Substitutions in a minibinder against a bacterial MEKHLA domain-containing protein

The target was a bacterial MEKHLA domain-containing protein, possibly a single domain of it.

Target sequence: MNETLSGLGATEDHARLLYDSFLRWTGKALIQASPNASLKDQLFQSSTVILSHGTEPDPVLNYGNQAALSLWEMPWETFTGTPSRLTAEPMERQERARFFENVTRDGYVDNYTGIRISLSGRRFYIMQATVWNLIDEQNQYRGQAATFSDFRYC

Starting binder sequence: MTREEIYEAVAEALGDYFEGNAEYLVENLDIDDEDEFDAYIFETFNYAAGNVRAGNLPPLKPAFEGDADTLEMVYDIMREIVRDLVEEAKRR

The two are predicted to dock like this:
């Protein structure tokens, strides 16, 4: 019997955190989930890219579903050991200002775009992404997550 | 809010957070690489925004209810504080 995924992100609790935080901020379901199956498994197998990072000083990715792992070209162990900032190109100042207004007002940002870099160095442009803060039932910040369906290789 | 009031709010709300990270930042953050530094400050801003939205970090609430200019000032002040912290720690 194999215990293929490990760490905080590989738990039903983390899956619930992703789903419930997304619903809290956006009023929408992160995925169309069946109540009769594991939420963790349904998020992992979703065709929508879903990823998150934690609360370390230099936040490390702690979750990526199968779609994310494929796009970043990383196995789980590599993905969940990578500082989030190392896979991204920074925002321009004007774009950052708009992002900050939206995230402070709404708790999330829709229509986020950005460039990410896979393990092999392939750059891809994500489009229409949603970025949201992960806040648990105790109102404690647990990190930040992103989801998107659209991307293009640069 | 004045810049001084925002500075005091950031220092009060996040001072311990920055100090707790200081050794890590000295060793792992290149503050002269603008892209790397901005990425860290971006993450820190999101940390603060999420916590304020959730009812945490009360000293920052008035600043985070401000306009875009105020929010950019919060960002710039976080940047200043972290840079000062890292530079001070390097001198030891």
């Amino acid at each position: 019997m194999n215990e293929t995924l490990s760490g905080l992100g590989a738990t039903e609790d983390h899956a619930r955190l992703l789903y419930d935080s997304f619903l809290r901020w956006t009023g929408k379901a992160l995925i169309q989930a069946s109540p009769n199956a594991s939420l963790k498994d349904q998020l992992f197998q979703s065709s929508t890219v879903i990823l998150s990072h934690g609360t370390e000083p230099d936040p490390v990715l702690n979750y990526g579903n199968q779609a994310a792992l494929s796009l970043w070209e990383m196995p789980w162990e590599t993905f969940t050991g990578t500082p989030s900032r190392l896979t991204a190109e920074p925002m321009e100042r004007q774009e950052r200002a708009r992002f900050f207004e939206n995230v402070t007002r709404d708790g999330y940002v829709d229509n986020y775009t950005g460039i990410r870099i896979s393990l092999s160095g392939r750059r891809f442009y994500i489009m229409q992404a949603t970025v949201w803060n992960l806040i648990d039932e105790q109102n404690q910040y647990r990190g930040q997550a992103a989801t998107f369906s659209d991307f293009r290789y640069c | 809010m004045t810049r001084e009031e925002i500075y005091e709010a950031v220092a009060e709300a996040l001072g311990d957070y920055f100090e707790g990270n200081a050794e890590y930042l000295v060793e792992n953050l290149d503050i002269d690489d603008e892209d790397e530094f901005d990425a860290y400050i971006f993450e820190t801003f999101n940390y603060a925004a999420g916590n304020v939205r959730a009812g945490n970090l009360p000293p920052l609430k008035p600043a985070f209810e401000g306009d875009a200019d105020t929010l950019e000032m919060v960002y710039d002040i976080m940047r200043e504080i972290v840079r000062d912290l890292v530079e001070e720690a390097k001198r030891r």

Nothing was measured: all structures and effects on binding were predicted by a model.

Step 1 introduced N51I, which in terms of predicted binding was a setback from the starting sequence. Binder N51, in helix 2, had rested against target Y141. The variant could not be placed reliably on the target, so no new contacts were available to explain the loss.

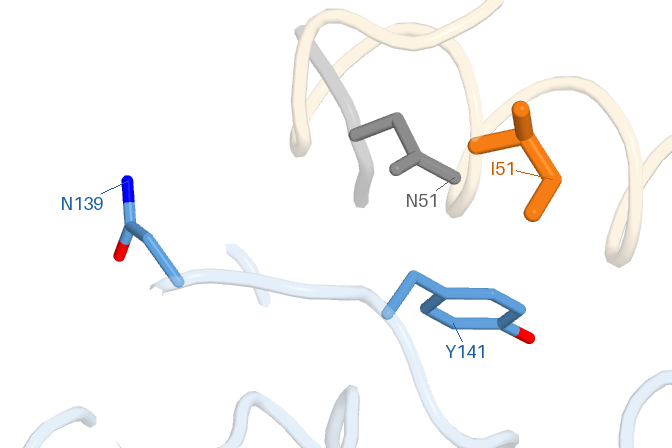
N51I near target N139 and Y141, with the old side chain gray, the new one orange and target residues blue. These views use one predicted model apiece and draw its polar contacts as dashes; only those that persist from model to model count as bonds in the text.

Once N51F was introduced in step 2, the modelled interaction weakened sharply. An aromatic ring might have stacked on target Y141, but again no dependable complex emerged. Both hydrophobic replacements had lost ground, suggesting that the small polar amide suited this site.

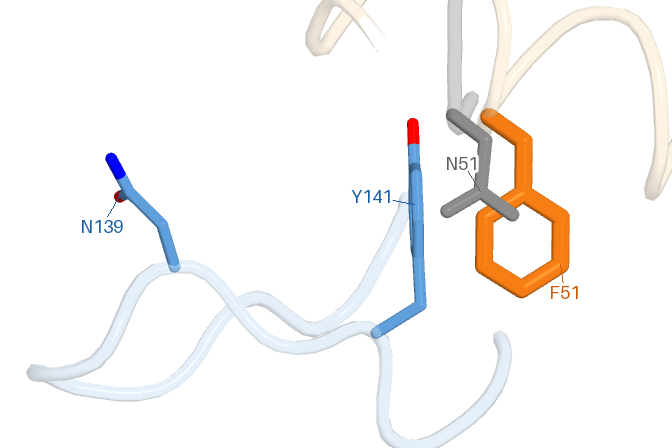
N51F beside target N139 and Y141.

Step 3 tested N21P/N46M/A54F, which greatly worsened predicted binding. In the parent sequence, N21 in helix 1 touched target P57, while in helix 2 N46 hydrogen-bonded to target Q144 and A54 lay against target I135. Proline can disrupt a helix and the other substitutions added bulk, but the variant's placement was uncertain and no single change could be blamed.

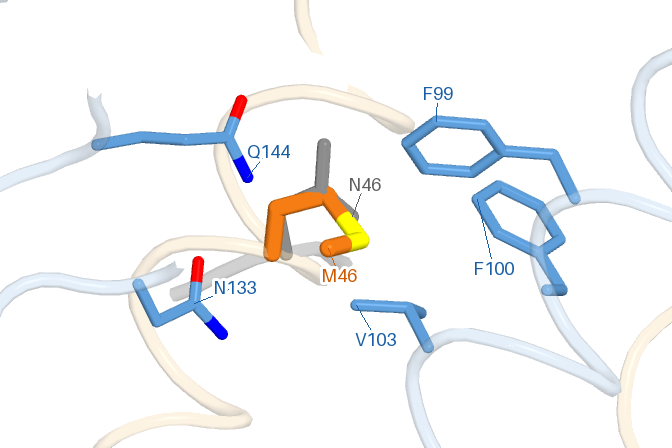
N46M laid onto the earlier design's pose, near target F99, F100, V103 and Q144.

For computed binding, Y24M/F45Y/N56R in step 4 was a large move backward. Binder Y24 in helix 1 had hydrogen-bonded to target D58, F45 in helix 2 had touched target F100 and T104, and loop residue N56 had bonded to the backbone of target N139. Any of these contacts might have suffered, but without a trustworthy complex the cause stayed open.

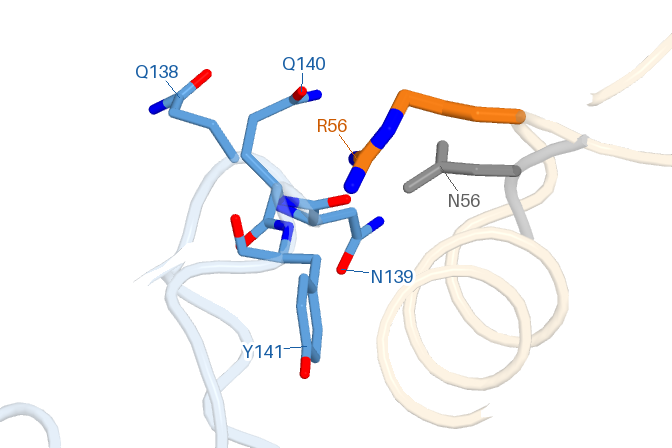
N56R laid onto the earlier design's pose, beside target Q138 to Y141.

With A54L alone in step 5, the predicted interaction weakened. The helix 2 alanine had met target I135 with only a methyl group. Leucine may have been too long for that space, although its position could not be established. The starting design remained the parent sequence.

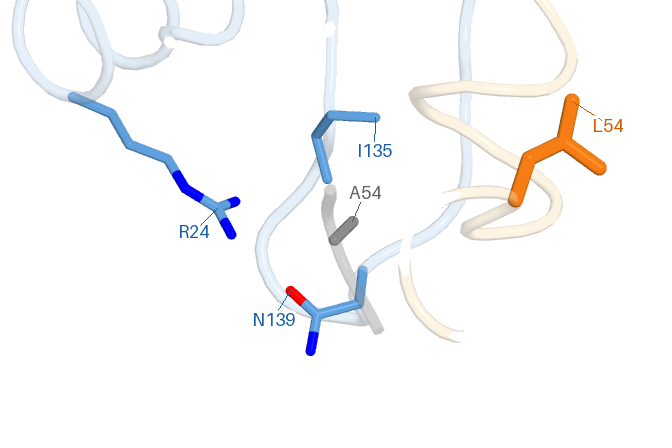
A54L laid onto the earlier design's pose, near target R24, I135 and N139.

Step 6 tested Y17R, which greatly improved predicted binding. In helix 1, Y17 had only grazed target E56 and P57. R17 hydrogen-bonded to the backbone of target T55 and E56 and lay against P57. Its long, flexible side chain carries several donors, which probably suited the exposed carbonyls of this loop. Elsewhere, binder Y47 reached target T55, and binder F45 lost target T104. Y17R was carried forward.

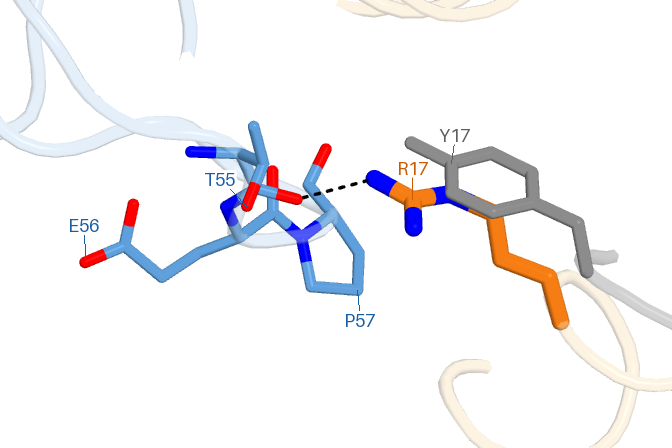
Y17R beside target T55, E56 and P57.

In terms of modelled binding, A54V in step 7 was an improvement over the new parent sequence. V54 kept the contact with target I135 and added N139. Binder R53 gained a hydrogen bond to the backbone of target R105, while binder N56 lost its bond to target N139. Given the leucine result on the earlier parent, the site seemed to accept a compact hydrophobic group better than a longer one. A54V was kept.

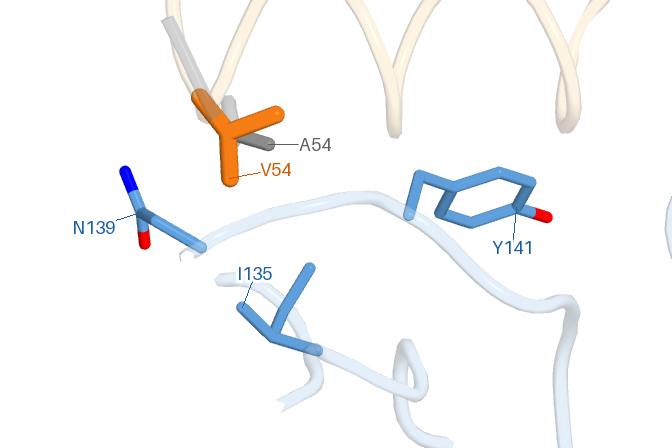
A54V near target I135, N139 and Y141.

Once G50F was made in step 8, the computed interaction became much weaker. G50 in helix 2 had scarcely reached target N133 and Y141, whereas F50 contacted both, along with W25, I135 and Q140. However, binder R17 lost its hold on target T55, E56 and P57. The ring may have shifted the binder, gaining local contacts at the expense of more valuable ones.

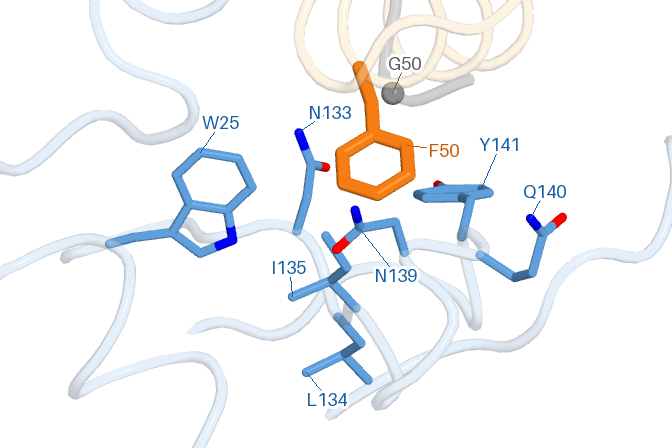
G50F among target W25, N133, I135, Q140 and Y141.

Step 9 tested E43S, which left predicted binding about the same. E43 in helix 2 had hydrogen-bonded to target H53 and S84 and touched P59, and serine retained only the P59 contact. Among other shifts, binder N46 bonded to target Q144, and binder N46 and A49 met target F100. Either these gains compensated or the glutamate's bonds had contributed little. The parent sequence kept E43.

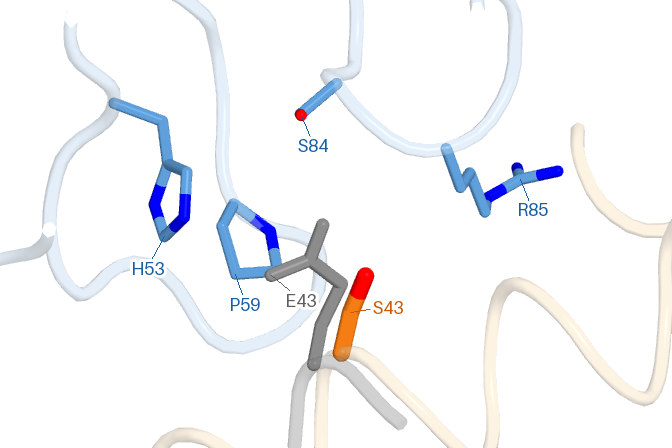
E43S near target H53, P59, S84 and R85.

For predicted binding, N46M alone in step 10 was a major setback. This helix 2 position exchanged its contact with target Q144 for contacts with F99, F100 and V103. Although methionine found hydrophobic neighbours, a small polar group beside Q144 was apparently worth more. The substitution, which may also have contributed to the loss in step 3, was dropped.

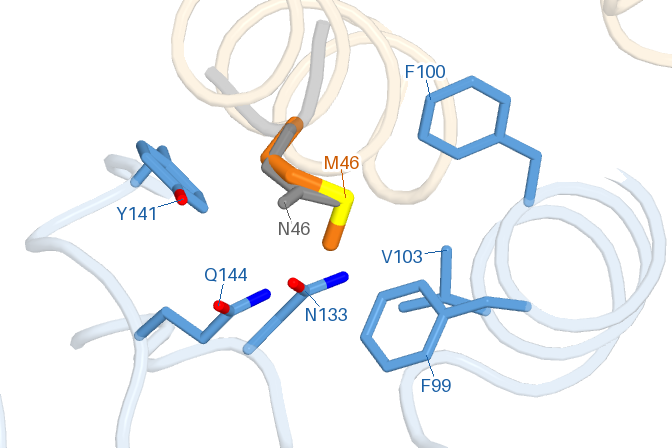
N46M among target F99, F100, V103 and Q144.

With E43D in step 11, the modelled interaction persisted essentially unaltered. Like serine, the shorter acid stayed against target P59, lost the bonds to H53 and S84, and brought the same shifts around binder N46 and A49. Neither the reach nor the charge of glutamate seemed essential. The parent sequence was unchanged.

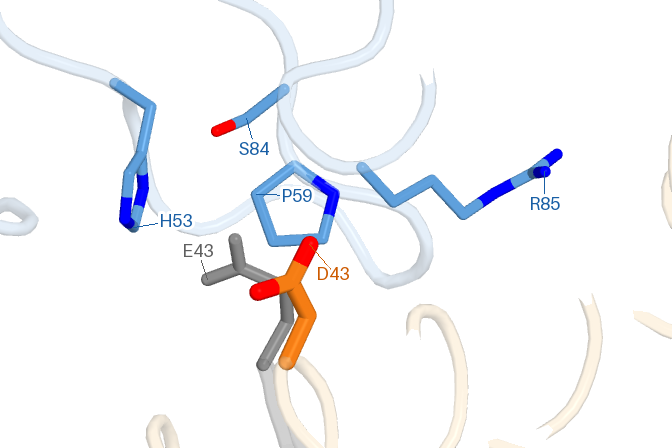
E43D near target H53, P59, S84 and R85.

Step 12 tested E72M/M73E/D84E, all in helix 4, which improved predicted binding. E72 had formed salt bridges with target R93 and R96 and touched A97. M72 gave up the bridges but lay against both arginines, A97 and F100, plausibly covering nonpolar surface that included the arginine stems. Binder D38 also gained contact with target R96, while binder L71 lost target F100. Positions 73 and 84 made no lasting target contact before or after, so M72 was the likeliest contributor, but it was never tested alone. All three substitutions entered the parent sequence.

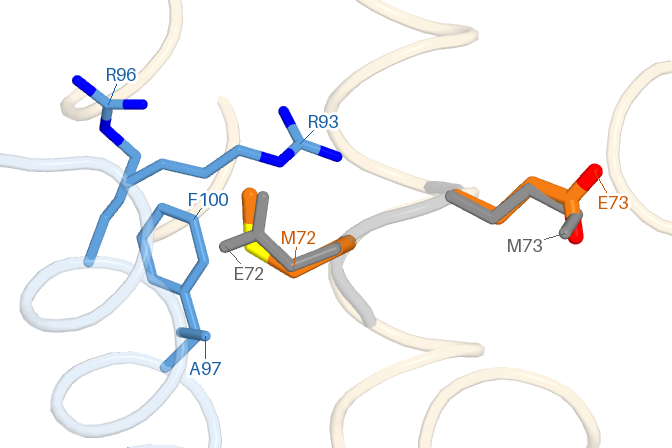
E72M and M73E with target R93, R96, A97 and F100.

In terms of computed binding, D38N in step 13 fell far behind the parent sequence. D38 in helix 2 had rested against target R96, and the variant gave no reliable arrangement. Because asparagine preserves size while removing charge, the result suggested that an acid near R96 mattered, although no salt bridge had been seen there.

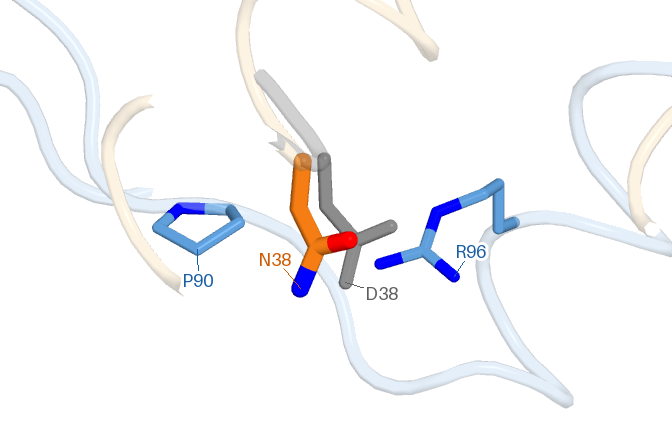
D38N laid onto the earlier design's pose, near target P90 and R96.

Once D35Y/D38P/E43Q was introduced into helix 2 in step 14, the predicted interaction weakened greatly. Y35 preserved the contact with target P90. Q43 kept target P59 and the bond to S84 and reached R85, but lost the bond to H53. P38 only brushed target P90 and R96. Losing the acid at 38 fitted the previous result, and proline may have strained the helix, but the three effects could not be separated. None was retained.

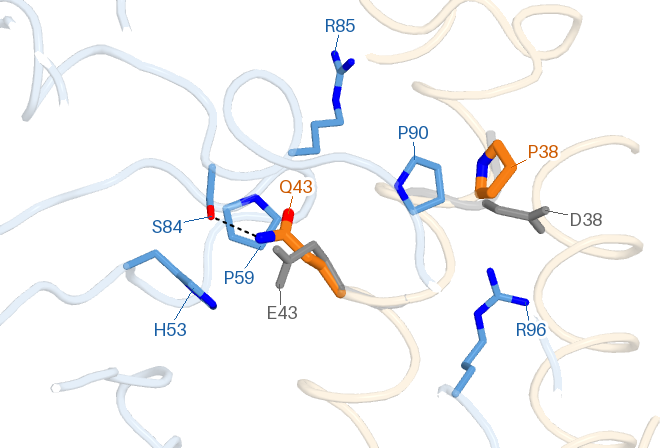
E43Q and D38P with target H53, P59, S84, R85, P90 and R96.

Step 15 tested F45V, which made modelled binding much worse. The ring of F45 in helix 2 had leaned on target F100. The variant could not be positioned with confidence, but valine, being shorter and less favourable in a helix, probably could not replace that aromatic contact. F45 stayed.

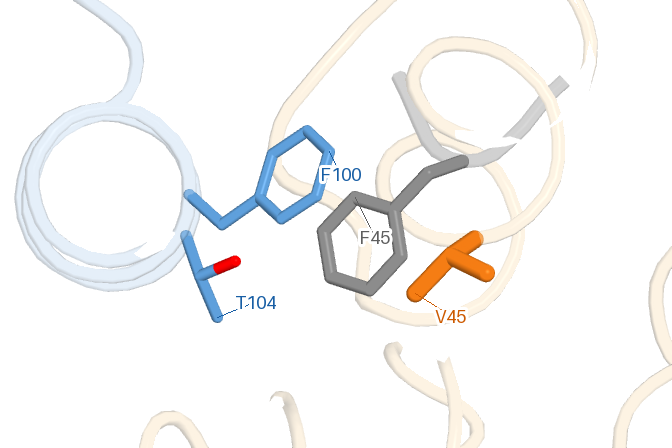
F45V laid onto the earlier design's pose, beside target F100 and T104.

For predicted binding, E43I in step 16 was a large loss relative to the parent sequence. No dependable complex showed what replaced the bonds to target H53 and S84. Since serine and aspartate had given up those bonds without penalty, the more plausible cause was a branched hydrophobic side chain in a partly polar site.

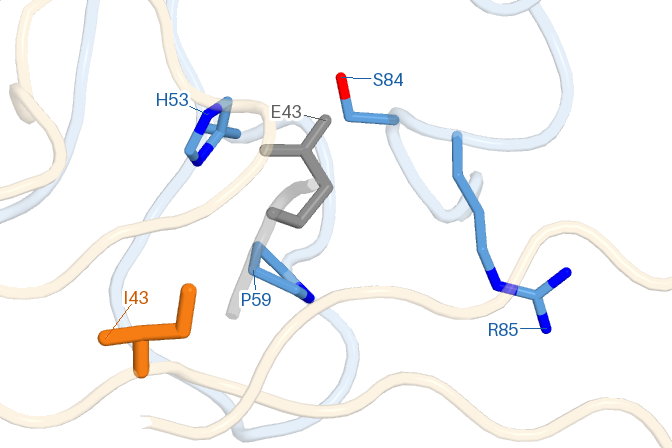
E43I laid onto the earlier design's pose, near target H53, P59, S84 and R85.

The best design overall came from step 12 and carried Y17R/A54V/E72M/M73E/D84E. It was predicted to bind far better than the start, and its interface was modelled with confidence.

Final binder sequence: MTREEIYEAVAEALGDRFEGNAEYLVENLDIDDEDEFDAYIFETFNYAAGNVRVGNLPPLKPAFEGDADTLMEVYDIMREIVRELVEEAKRR

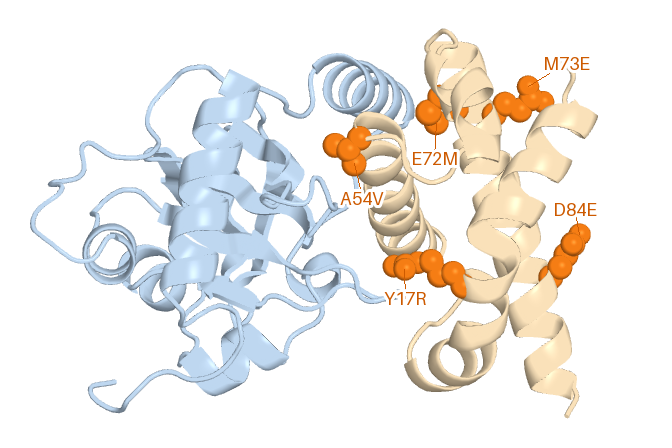
The final complex, with the target pale blue, the binder pale orange and side chains that differ from the start as orange spheres.

Overall, the predictions favored a binder that covered the target helix around F100 with large hydrophobic side chains: F42, F45, M72 and Y75. Of these, only F45 was tested alone. Acids bordered this patch, with binder D38 beside target R96 and the untested D76 and E36 paired with target R93 and R85, respectively. The predictions also favored arginine at binder position 17 to engage the backbone of target T55 and E56, a compact valine at 54 against target I135, and asparagines at 46 and 51 beside target Q144 and Y141. Binder position 43 accepted the polar residues glutamate, aspartate and serine.

The predictions argued against removing the charge at binder position 38, replacing the ring at 45 with valine, adding large side chains at 50 or 54, and placing hydrophobic residues at 43, 46 or 51. Extra nonpolar contact did not improve modelled binding when it came at the cost of the R17 anchor or the N46 amide.